Nanobody substitutions against a bacterial isochorismatase-like domain-containing protein

The nanobody covered a surface near the C-terminus of its target, a bacterial isochorismatase-like domain-containing protein, where a hydrophobic strand lay among helices and loops bearing nonpolar, polar and charged side chains. All structures and effects on binding described here were computed, not measured.

Target sequence: MQNYYLKRDSSYVRYFSALQPGCLDYIIYRCETVVVPNIRLLLCHFRKQGLPVLFLRLCGTDPERNDLHRFFRETYRKGKRAGFDDVYPLAGDRYADIIDEIKPLPSERVIDKTTFSPFTNTAFAMILNESGISTLVLSGLSTSQCVESTARDASDCGYQIIQIEDAQADYDEMSHNSSLFSSQGVCGGFIISTGDYLKAGLAESACLSST

Starting nanobody sequence: QVQLVESGGGLVQPGGSLRLSCAASGSISEFSFRGWYRQAPGKQRELVAHILGNGLAFYADSVKGRFTISRDNAKNTVYLQMNSLKPEDTAVYYCNELRFKPREGYGGLKLVDESWGQGTQVTVSS

Predicted starting complex, target first:
């Protein structure tokens, strides 16, 4: 949940809106009205219980974005040629930061990734093992891309997966629903709403905010 | 609705062990969390452990590695094995069941019912 995906003045939002007017309206609206409020509830719960919270950012450090997955790098280059200089901001840019509404605490880990899965070329797996984490509660963007990639890779590594259905979003409802339908039986866990998760008092998981 | 009956509480010395049992009657179950909460005097009720019908278990950090939750589906009973007991584990332990049904579509779970036992006292003192 980074600023450049959600702030209307970002190069990312301006570029994609120029390509296809209204293409981000659904996901931004769902994030503002559903996903962000629900992530805030989850964060409040995890922080009150002293449970681990980890954040993932998609960003690189190479000025030419050569360190990003080819999908993001090619999109950056197309955006730059179209006059949008910063579609995928560098790690030092405030647009790469997590949005203020769910701002990480100083004690909470923020892990930068350069591709869809946080398990690729990062310390993510080591951090999970050192923290004794065995179950991941997943939230963030997008359901069918980074969130699903995280769920499948974490499942392959032996983690139990809880997906919070109303604390994540995709670019449309069909992509969201299809991702959850295809992945639920494979990822070794379950799908539940924010309200029902909190009512069940489920504990002892890491809350993961993916982008 | 489902009736839950706890047993196995009592007085034990520090470092000792107890096994709590929670028998259920009249369960309607496709998916349910069965678990244990505890409430010490003057404190809020807290989750200890719970288990889903597929065997997925969750534990509070304060009991992880010492307590083990298990489920006997044939007897419709959930057990809490408590080892290495500490004075801080002294509380009334309540059995709980949260019943879920999968929604149509991708099968996201929806809470439809909740049941609580009467509680059983566990006291850890020298």
């Amino acid at each position: 949940m980074q600023n450049y995906y959600l702030k209307r003045d970002s190069s990312y939002v301006r570029y994609f809106s120029a390509l296809q007017p209204g293409c981000l309206d659904y996901i931004i609206y769902r994030c503002e009205t559903v996903v962000v409020p629900n992530i805030r509830l989850l964060l409040c719960h995890f922080r009150k219980q002293g449970l681990p919270v980890l954040f993932l950012r998609l960003c690189g450090t190479d000025p030419e974005r050569n360190d990003l997955h080819r999908f993001f790098r090619e999109t950056y280059r197309k955006g730059k040629r179209a006059g949008f200089d910063d579609v995928y901001p560098l790690a030092g840019d405030r647009y790469a930061d997590i949005i203020d509404e769910i701002k990480p605490l100083p004690s909470e880990r923020v892990i930068d990734k350069t591709t869809f899965s946080p398990f690729t070329n990062t310390a993510f797996a080591m951090i999970l093992n050192e923290s004794g984490i065995s179950t991941l509660v997943l939230s963030g963007l997008s359901t069918s891309q980074c969130v699903e990639s995280t769920a499948r890779d974490a499942s392959d590594c032996g983690y139990q997966i809880i997906q919070i259905e109303d604390a994540q979003a995709d670019y449309d409802e069909m992509s969201h629903n299809s991702s959850l339908f295809s992945s639920q039986g494979v990822c070794g866990g379950f799908i539940i709403s924010t309200g029902d998760y909190l009512k069940a008092g489920l504990a002892e998981s890491a809350c993961l905010s993916s982008t | 609705q489902v009736q839950l009956v706890e047993s196995g509480g009592g007085l034990v010395q520090p470092g000792g062990s107890l096994r709590l049992s929670c028998a259920a009657s009249g369960s309607i179950s496709e998916f349910s969390f069965r678990g244990w909460y505890r409430q010490a005097p003057g404190k809020q009720r807290e989750l200890v452990a719970h288990i889903l019908g597929n065997g997925l278990a969750f534990y509070a950090d304060s009991v992880k590695g010492r307590f083990t939750i298990s489920r006997d589906n044939a007897k419709n009973t959930v057990y809490l094995q408590m080892n290495s007991l500490k004075p801080e584990d002294t509380a009334v332990y309540y059995c709980n069941e949260l019943r879920f049904k999968p929604r149509e579509g991708y099968g996201g779970l929806k809470l439809v019912d909740e049941s609580w036992g009467q509680g059983t006292q566990v006291t850890v003192s020298s």

Residues were numbered sequentially along each chain, not by an antibody scheme. Every substitution was in the nanobody, and each mutant was built from and compared with the current lead, initially the starting design.

1. Valine in place of Gly105 and aspartate in place of Leu111, both in CDR3, caused a large predicted loss of affinity. Gly105 had grazed target Phe181, while Leu111 had rested against target Asp196 and Lys199, its backbone hydrogen-bonded to Asp196. The mutant could not be placed reliably. A carboxylate beside Asp196 may have been repelled, although valine could also have strained the loop.

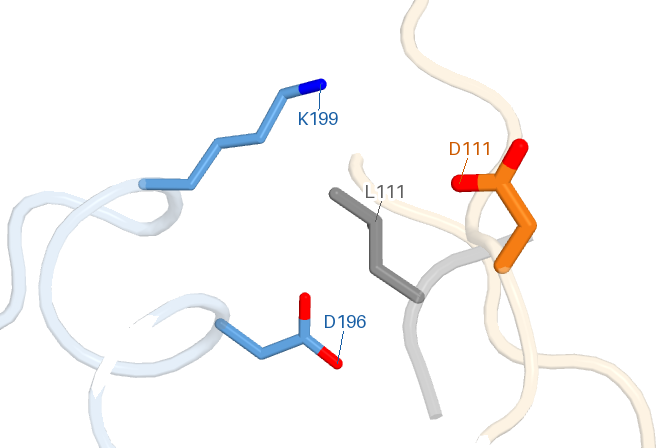
Aspartate in place of Leu111, overlaid on the earlier pose near target Asp196 and Lys199, with the old side chain gray, the new one orange and target residues blue. Only one of the repeated predictions is pictured each time, with dashes for its possible hydrogen bonds; the discussion ignores those that don't recur across predictions.

2. Methionine in place of Leu56 and leucine in place of Ala57, in CDR2, strengthened the modelled interaction. Methionine kept leucine's contact with target Gln160 and also reached Gly189 and Phe190, while Leu57 brushed target Glu204. Binder Phe33 lost contact with target Ala200. The longer, flexible methionine plausibly fitted the hydrophobic strand better, although neither substitution was tested alone. This mutant became the current lead.

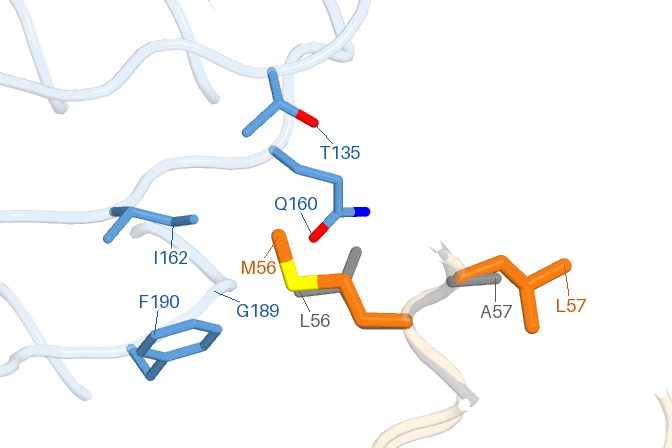
Methionine in place of Leu56 and leucine in place of Ala57, with target Gln160, Gly189 and Phe190.

3. With glycine in place of Arg103 and aspartate in place of Tyr106, in CDR3, predicted affinity was far lower. Arg103 had formed a salt bridge with target Glu165, and Tyr106 had hydrogen-bonded to that glutamate while covering target Asn177, Leu180, Phe181 and Ile191. No dependable complex emerged, possibly because Glu165 lost both partners and faced another acid.

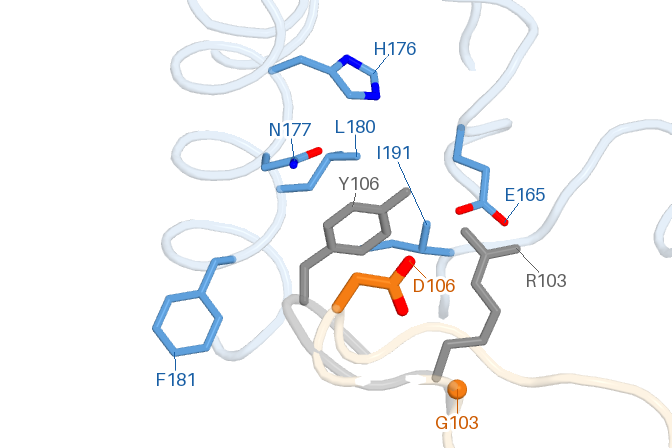
Glycine in place of Arg103 and aspartate in place of Tyr106, overlaid on the earlier pose near target Glu165, Asn177 and Phe181.

4. Tyrosine in place of CDR1 Phe33 and aspartate in place of CDR3 Gly108 were expected to reduce affinity sharply. Phe33 had lain against target Phe190 and Leu202, and Gly108 had just reached target Ile191. The mutant's binding mode was uncertain, but either a hydroxyl or a charge could have been costly to bury among these nonpolar residues.

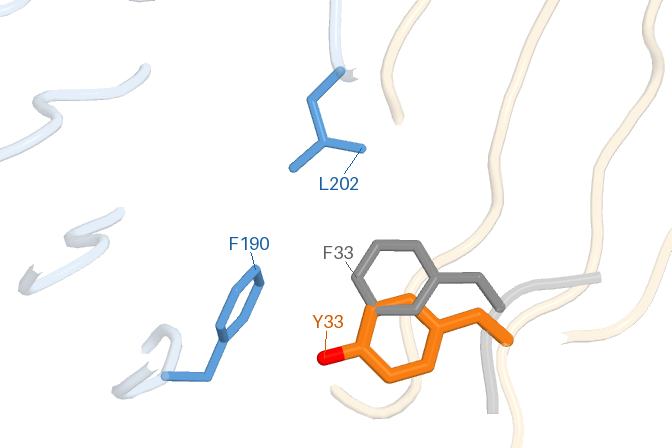
Tyrosine in place of Phe33, overlaid on the earlier pose near target Phe190 and Leu202.

5. Phenylalanine in place of both Tyr106 and Leu109, in CDR3, left predicted affinity about the same. Phe106 lacked the hydrogen bond to target Glu165 and retained only the Asn177 contact. Phe109 preserved leucine's packing against target Phe190 and its backbone hydrogen bond with Ile191. New contacts elsewhere, including a backbone hydrogen bond from binder Leu57 to target Gln160, may have compensated. The pair was not kept.

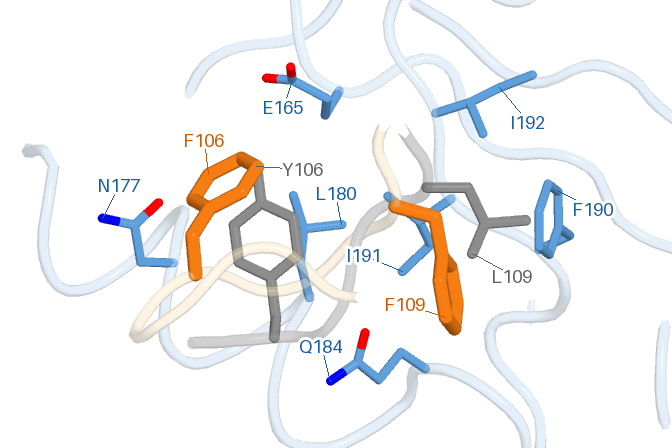
Phenylalanine in place of Tyr106 and Leu109, with target Glu165, Asn177, Phe190 and Ile191.

6. Glutamine in place of Gly105 and threonine in place of Tyr106 produced a predicted gain. Threonine gave up some of the ring's packing but still hydrogen-bonded to target Glu165, touched Asn177 and Leu180, and added a backbone hydrogen bond with Phe181. Gln105 made only light contact. Binder Arg103 now also packed against Glu165, and binder Glu114 formed a salt bridge with target Lys199. A smaller hydrogen-bond donor may have let the loop settle better. Both substitutions were carried forward.

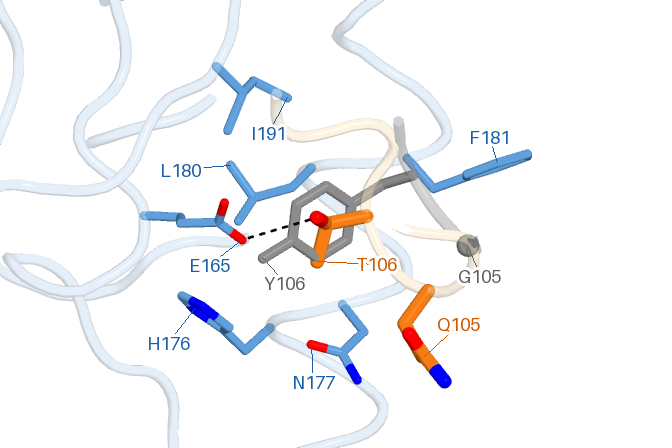
Glutamine in place of Gly105 and threonine in place of Tyr106, with target Glu165, Asn177, Leu180 and Phe181.

7. Aspartate in place of CDR1 Glu30 and arginine in place of CDR3 Pro102 were expected to enhance affinity. Neither original residue had engaged the target steadily, and of the new ones only Arg102 reached it, grazing Gln184. Binder Asn54 gained a hydrogen bond to the target Gly189 backbone, whereas binder Tyr37 lost its bond to target Ala200 and binder Phe58 lost some packing. These contacts did not clearly explain the gain. The mutant became the current lead.

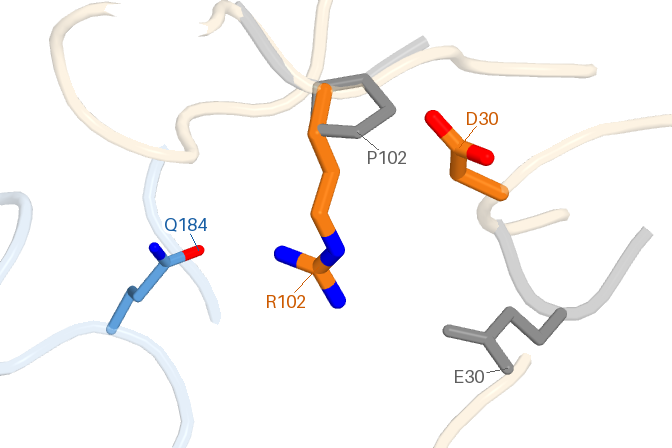
Aspartate in place of Glu30 and arginine in place of Pro102, with target Gln184.

8. Tyrosine in place of Phe33 and phenylalanine in place of CDR2 Leu52 weakened the modelled interaction. Phe33 had contacted target Phe190, Ala200 and Leu202 in the current lead, but tyrosine kept only Leu202. Phe52 retained Phe190 and added Leu202, which binder Phe58 no longer touched. The hydroxyl may have suited this nonpolar patch poorly, or the extra ring may have crowded its neighbours.

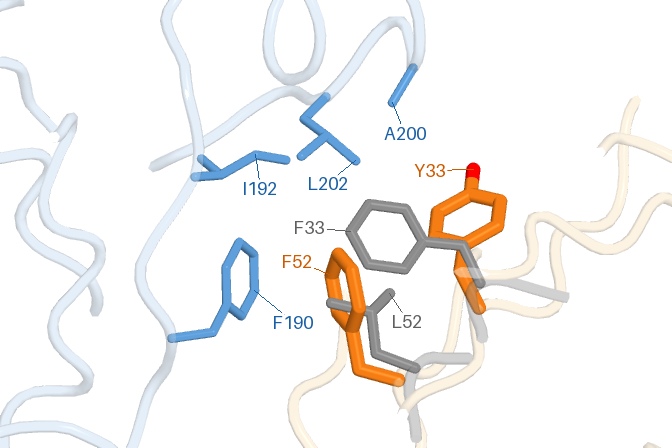
Tyrosine in place of Phe33 and phenylalanine in place of Leu52, with target Phe190, Ala200 and Leu202.

9. With aspartate in place of both CDR1 Phe31 and CDR3 Gln105, predicted affinity was lower. Position 31 lost its light contact with target Phe190, while Asp105 lay against target Asn177 as glutamine had. Binder Tyr37 and Phe58 regained earlier contacts, so the contacts explained little. Added negative charge near a partly acidic surface was one possible cause.

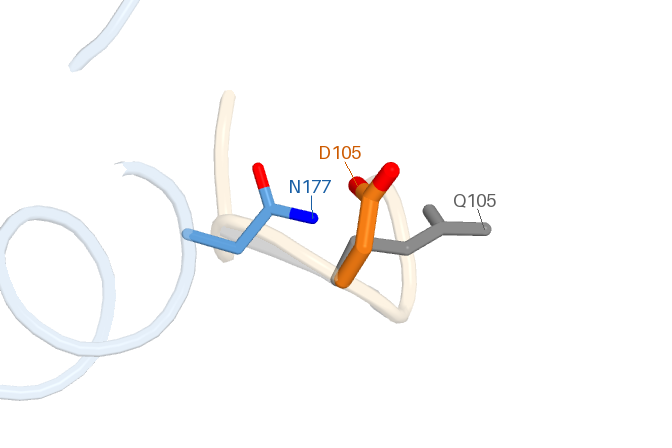
Aspartate in place of Gln105, with target Asn177.

10. Asparagine in place of CDR2 Phe58 and aspartate in place of Leu109 made the modelled interaction much weaker. Phe58 had covered target Leu202, and Leu109 had sat on target Phe190 while pairing its backbone with Ile191. No reliable arrangement was found, consistent with polar groups replacing two hydrophobic contacts.

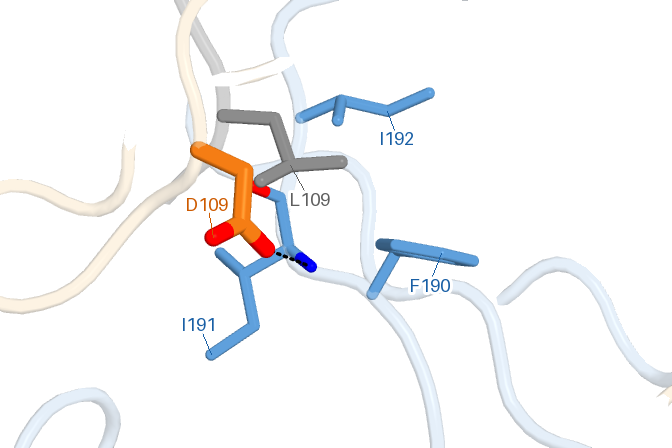
Aspartate in place of Leu109, with target Phe190, Ile191 and Ile192.

11. Lysine in place of Glu104 and asparagine in place of Thr106, in CDR3, left predicted affinity essentially unchanged. Position 104 only skimmed target Phe181 with either charge. Asparagine preserved threonine's contacts, including the bond to target Glu165, and added hydrogen bonds with Asn177 and the Phe181 backbone. Another small, neutral donor thus seemed acceptable, but the current lead was retained.

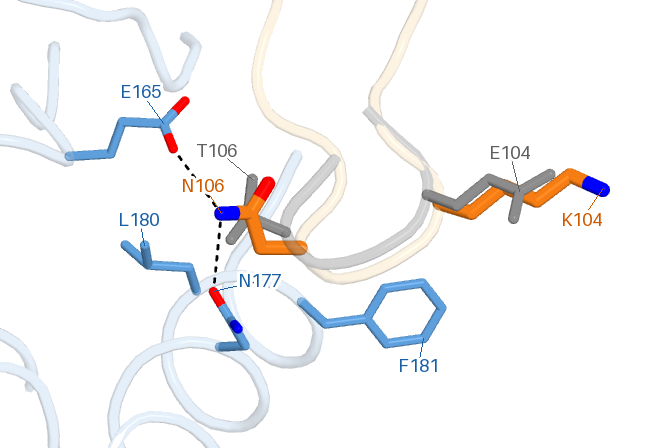
Lysine in place of Glu104 and asparagine in place of Thr106, with target Glu165, Asn177 and Phe181.

12. Serine in place of Met56 and leucine in place of Thr106 brought a large predicted loss. The mutant had no trustworthy position on the target. Serine was probably too short to span target Gln160, Gly189 and Phe190 as methionine had, and leucine's side chain could not replace threonine's hydrogen bond to target Glu165.

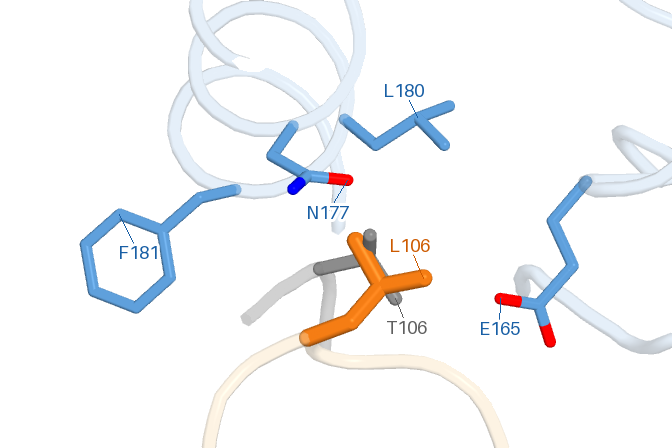
Leucine in place of Thr106, with target Glu165, Asn177, Leu180 and Phe181.

13. Isoleucine in place of Leu111 and serine in place of Glu114, in CDR3, were expected to reduce affinity. Isoleucine reproduced leucine's contacts with target Asp196 and Lys199, but serine lost the salt bridge to Lys199. Binder Asn54 and Phe100 also disengaged from target Gly189 and Ile192, respectively. The missing charge pair was a likely contributor, though not an isolated one.

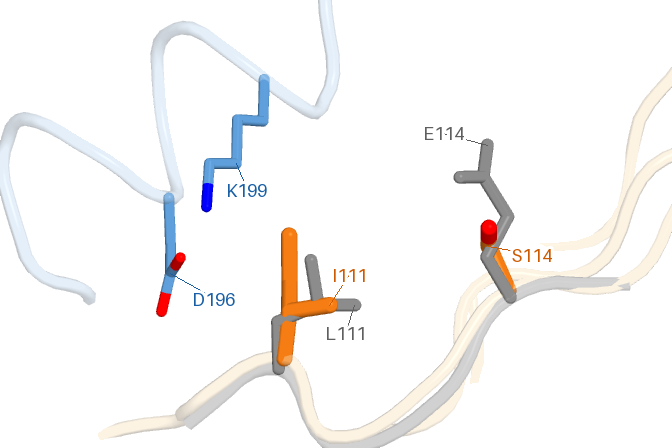
Isoleucine in place of Leu111 and serine in place of Glu114, with target Asp196 and Lys199.

14. Tyrosine in place of Phe31 and methionine in place of Leu57 lowered predicted affinity. Tyr31 lost the glancing contact with target Phe190, and position 57 had no steady partner before or after. Binder Tyr37 regained its bond to target Ala200, but binder His50 left target Leu202 and binder Asn54 left target Gly189, suggesting a largely indirect effect.

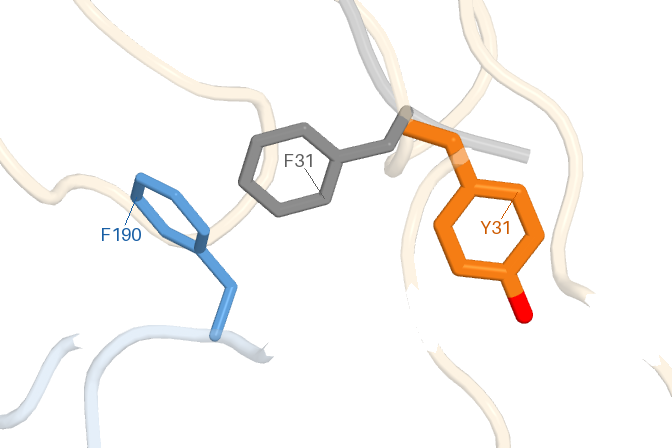
Tyrosine in place of Phe31, with target Phe190.

15. With glutamine in place of CDR2 Asn54 and aspartate in place of Leu109, the modelled interaction became far weaker. Asn54 had bonded to the target Gly189 backbone, and Leu109 had engaged target Phe190 and Ile191. The complex could not be modelled with confidence. The parallel with mutant 10 suggested that a carboxylate against Phe190 was poorly tolerated, although Asp109 was never tested alone.

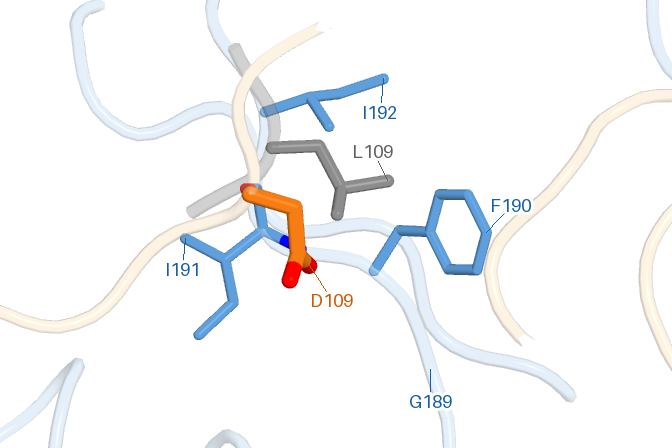
Aspartate in place of Leu109, with target Gly189, Phe190, Ile191 and Ile192.

16. Lysine in place of Arg103 and isoleucine in place of Thr106 gave a predicted loss. Lysine kept the salt bridge to target Glu165 without arginine's packing. Isoleucine touched target Glu165, Asn177 and Leu180 but offered no hydrogen bond, and binder Asn54 lost its bond to target Gly189. Covering Glu165 while removing one of its donors may have been unfavorable.

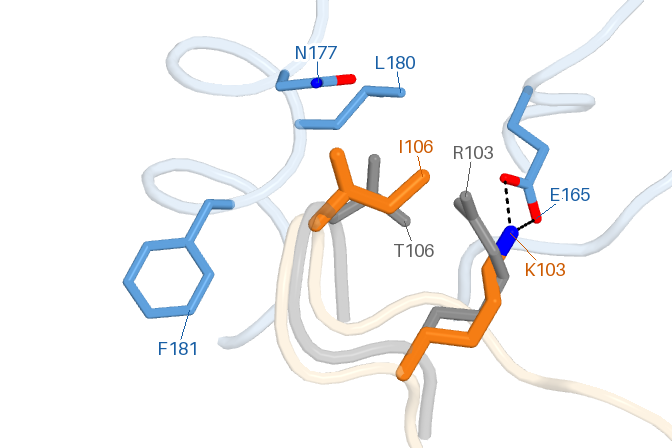
Lysine in place of Arg103 and isoleucine in place of Thr106, with target Glu165, Asn177 and Leu180.

17. Valine in place of His50 and arginine in place of Tyr59, in CDR2, made no appreciable difference to predicted affinity. The smaller valine only just reached target Leu202, against which histidine had packed. Position 59 went from brushing target Glu204 to forming a backbone hydrogen bond with it. These effects may have cancelled, and neither substitution was kept.

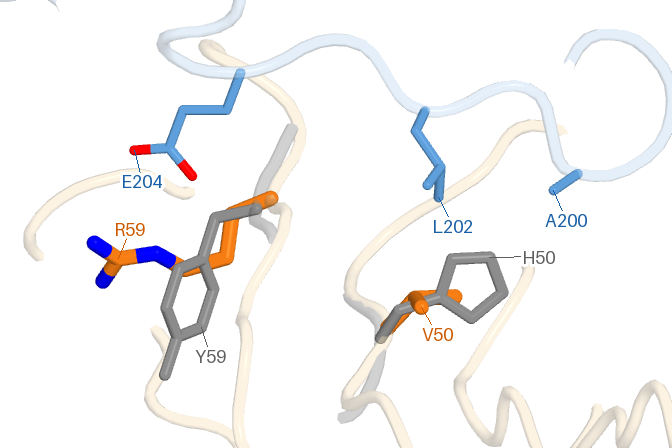
Valine in place of His50 and arginine in place of Tyr59, with target Leu202 and Glu204.

18. Arginine in place of Leu57 and phenylalanine in place of Thr106 weakened the modelled interaction. Arg57 merely grazed target Glu204. Phe106 spread over target Glu165, Asn177, Leu180, Phe181 and Ile191, but the hydrogen bond to Glu165 disappeared, as did binder Arg103's packing there. Broader nonpolar contact apparently did not make up for these losses.

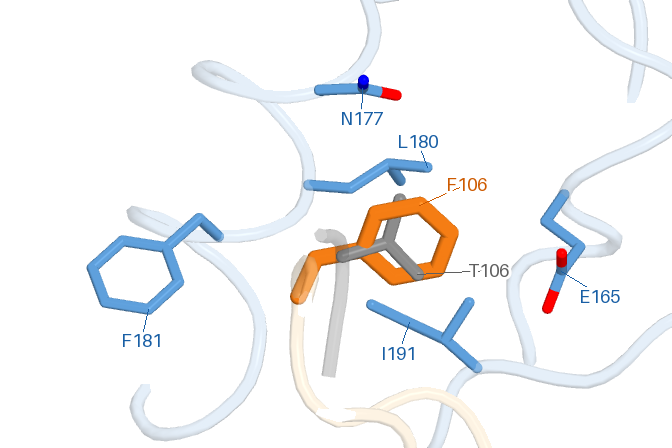
Phenylalanine in place of Thr106, with target Glu165, Asn177, Leu180, Phe181 and Ile191.

The best design was mutant 7, which carried Asp30, Met56, Leu57, Arg102, Gln105 and Thr106. Its predicted affinity was far higher than that of the starting design, and its interface was modelled with moderate confidence.

Final nanobody sequence: QVQLVESGGGLVQPGGSLRLSCAASGSISDFSFRGWYRQAPGKQRELVAHILGNGMLFYADSVKGRFTISRDNAKNTVYLQMNSLKPEDTAVYYCNELRFKRREQTGGLKLVDESWGQGTQVTVSS

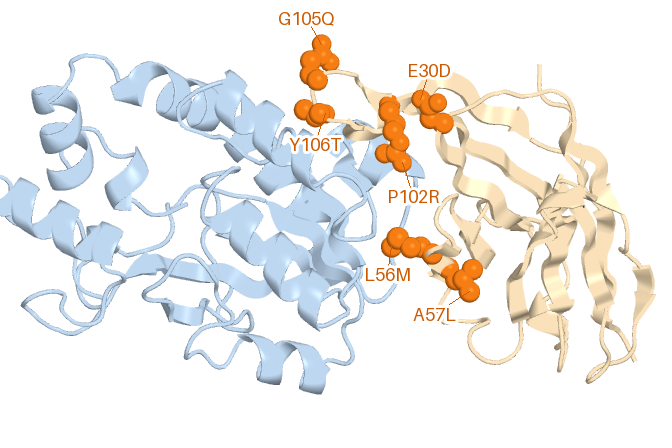
The final complex, with the target pale blue, the nanobody pale orange and side chains that differ from the start as orange spheres.

Overall, the predictions favored hydrophobic cover over target Phe190 and Leu202, supplied by binder Phe33, Leu52, Met56, Phe58 and Leu109, with phenylalanine apparently tolerated at 109. Hydrogen bonds from binder Asn54 and the Leu109 backbone to the target backbone accompanied this packing. At target Glu165, the predictions favored binder Arg103 together with a small, neutral donor at 106, either threonine or asparagine. Near target Asp196 and Lys199, they favored an aliphatic residue at binder position 111 and an acid at 114. Because substitutions came in pairs, these preferences remained inferences. On that basis, the binder changes to avoid were aspartate at 106, 108, 109 or 111, tyrosine at 33, more polar residues at 31, short polar side chains at 56 or 58, and nonpolar replacements for Thr106.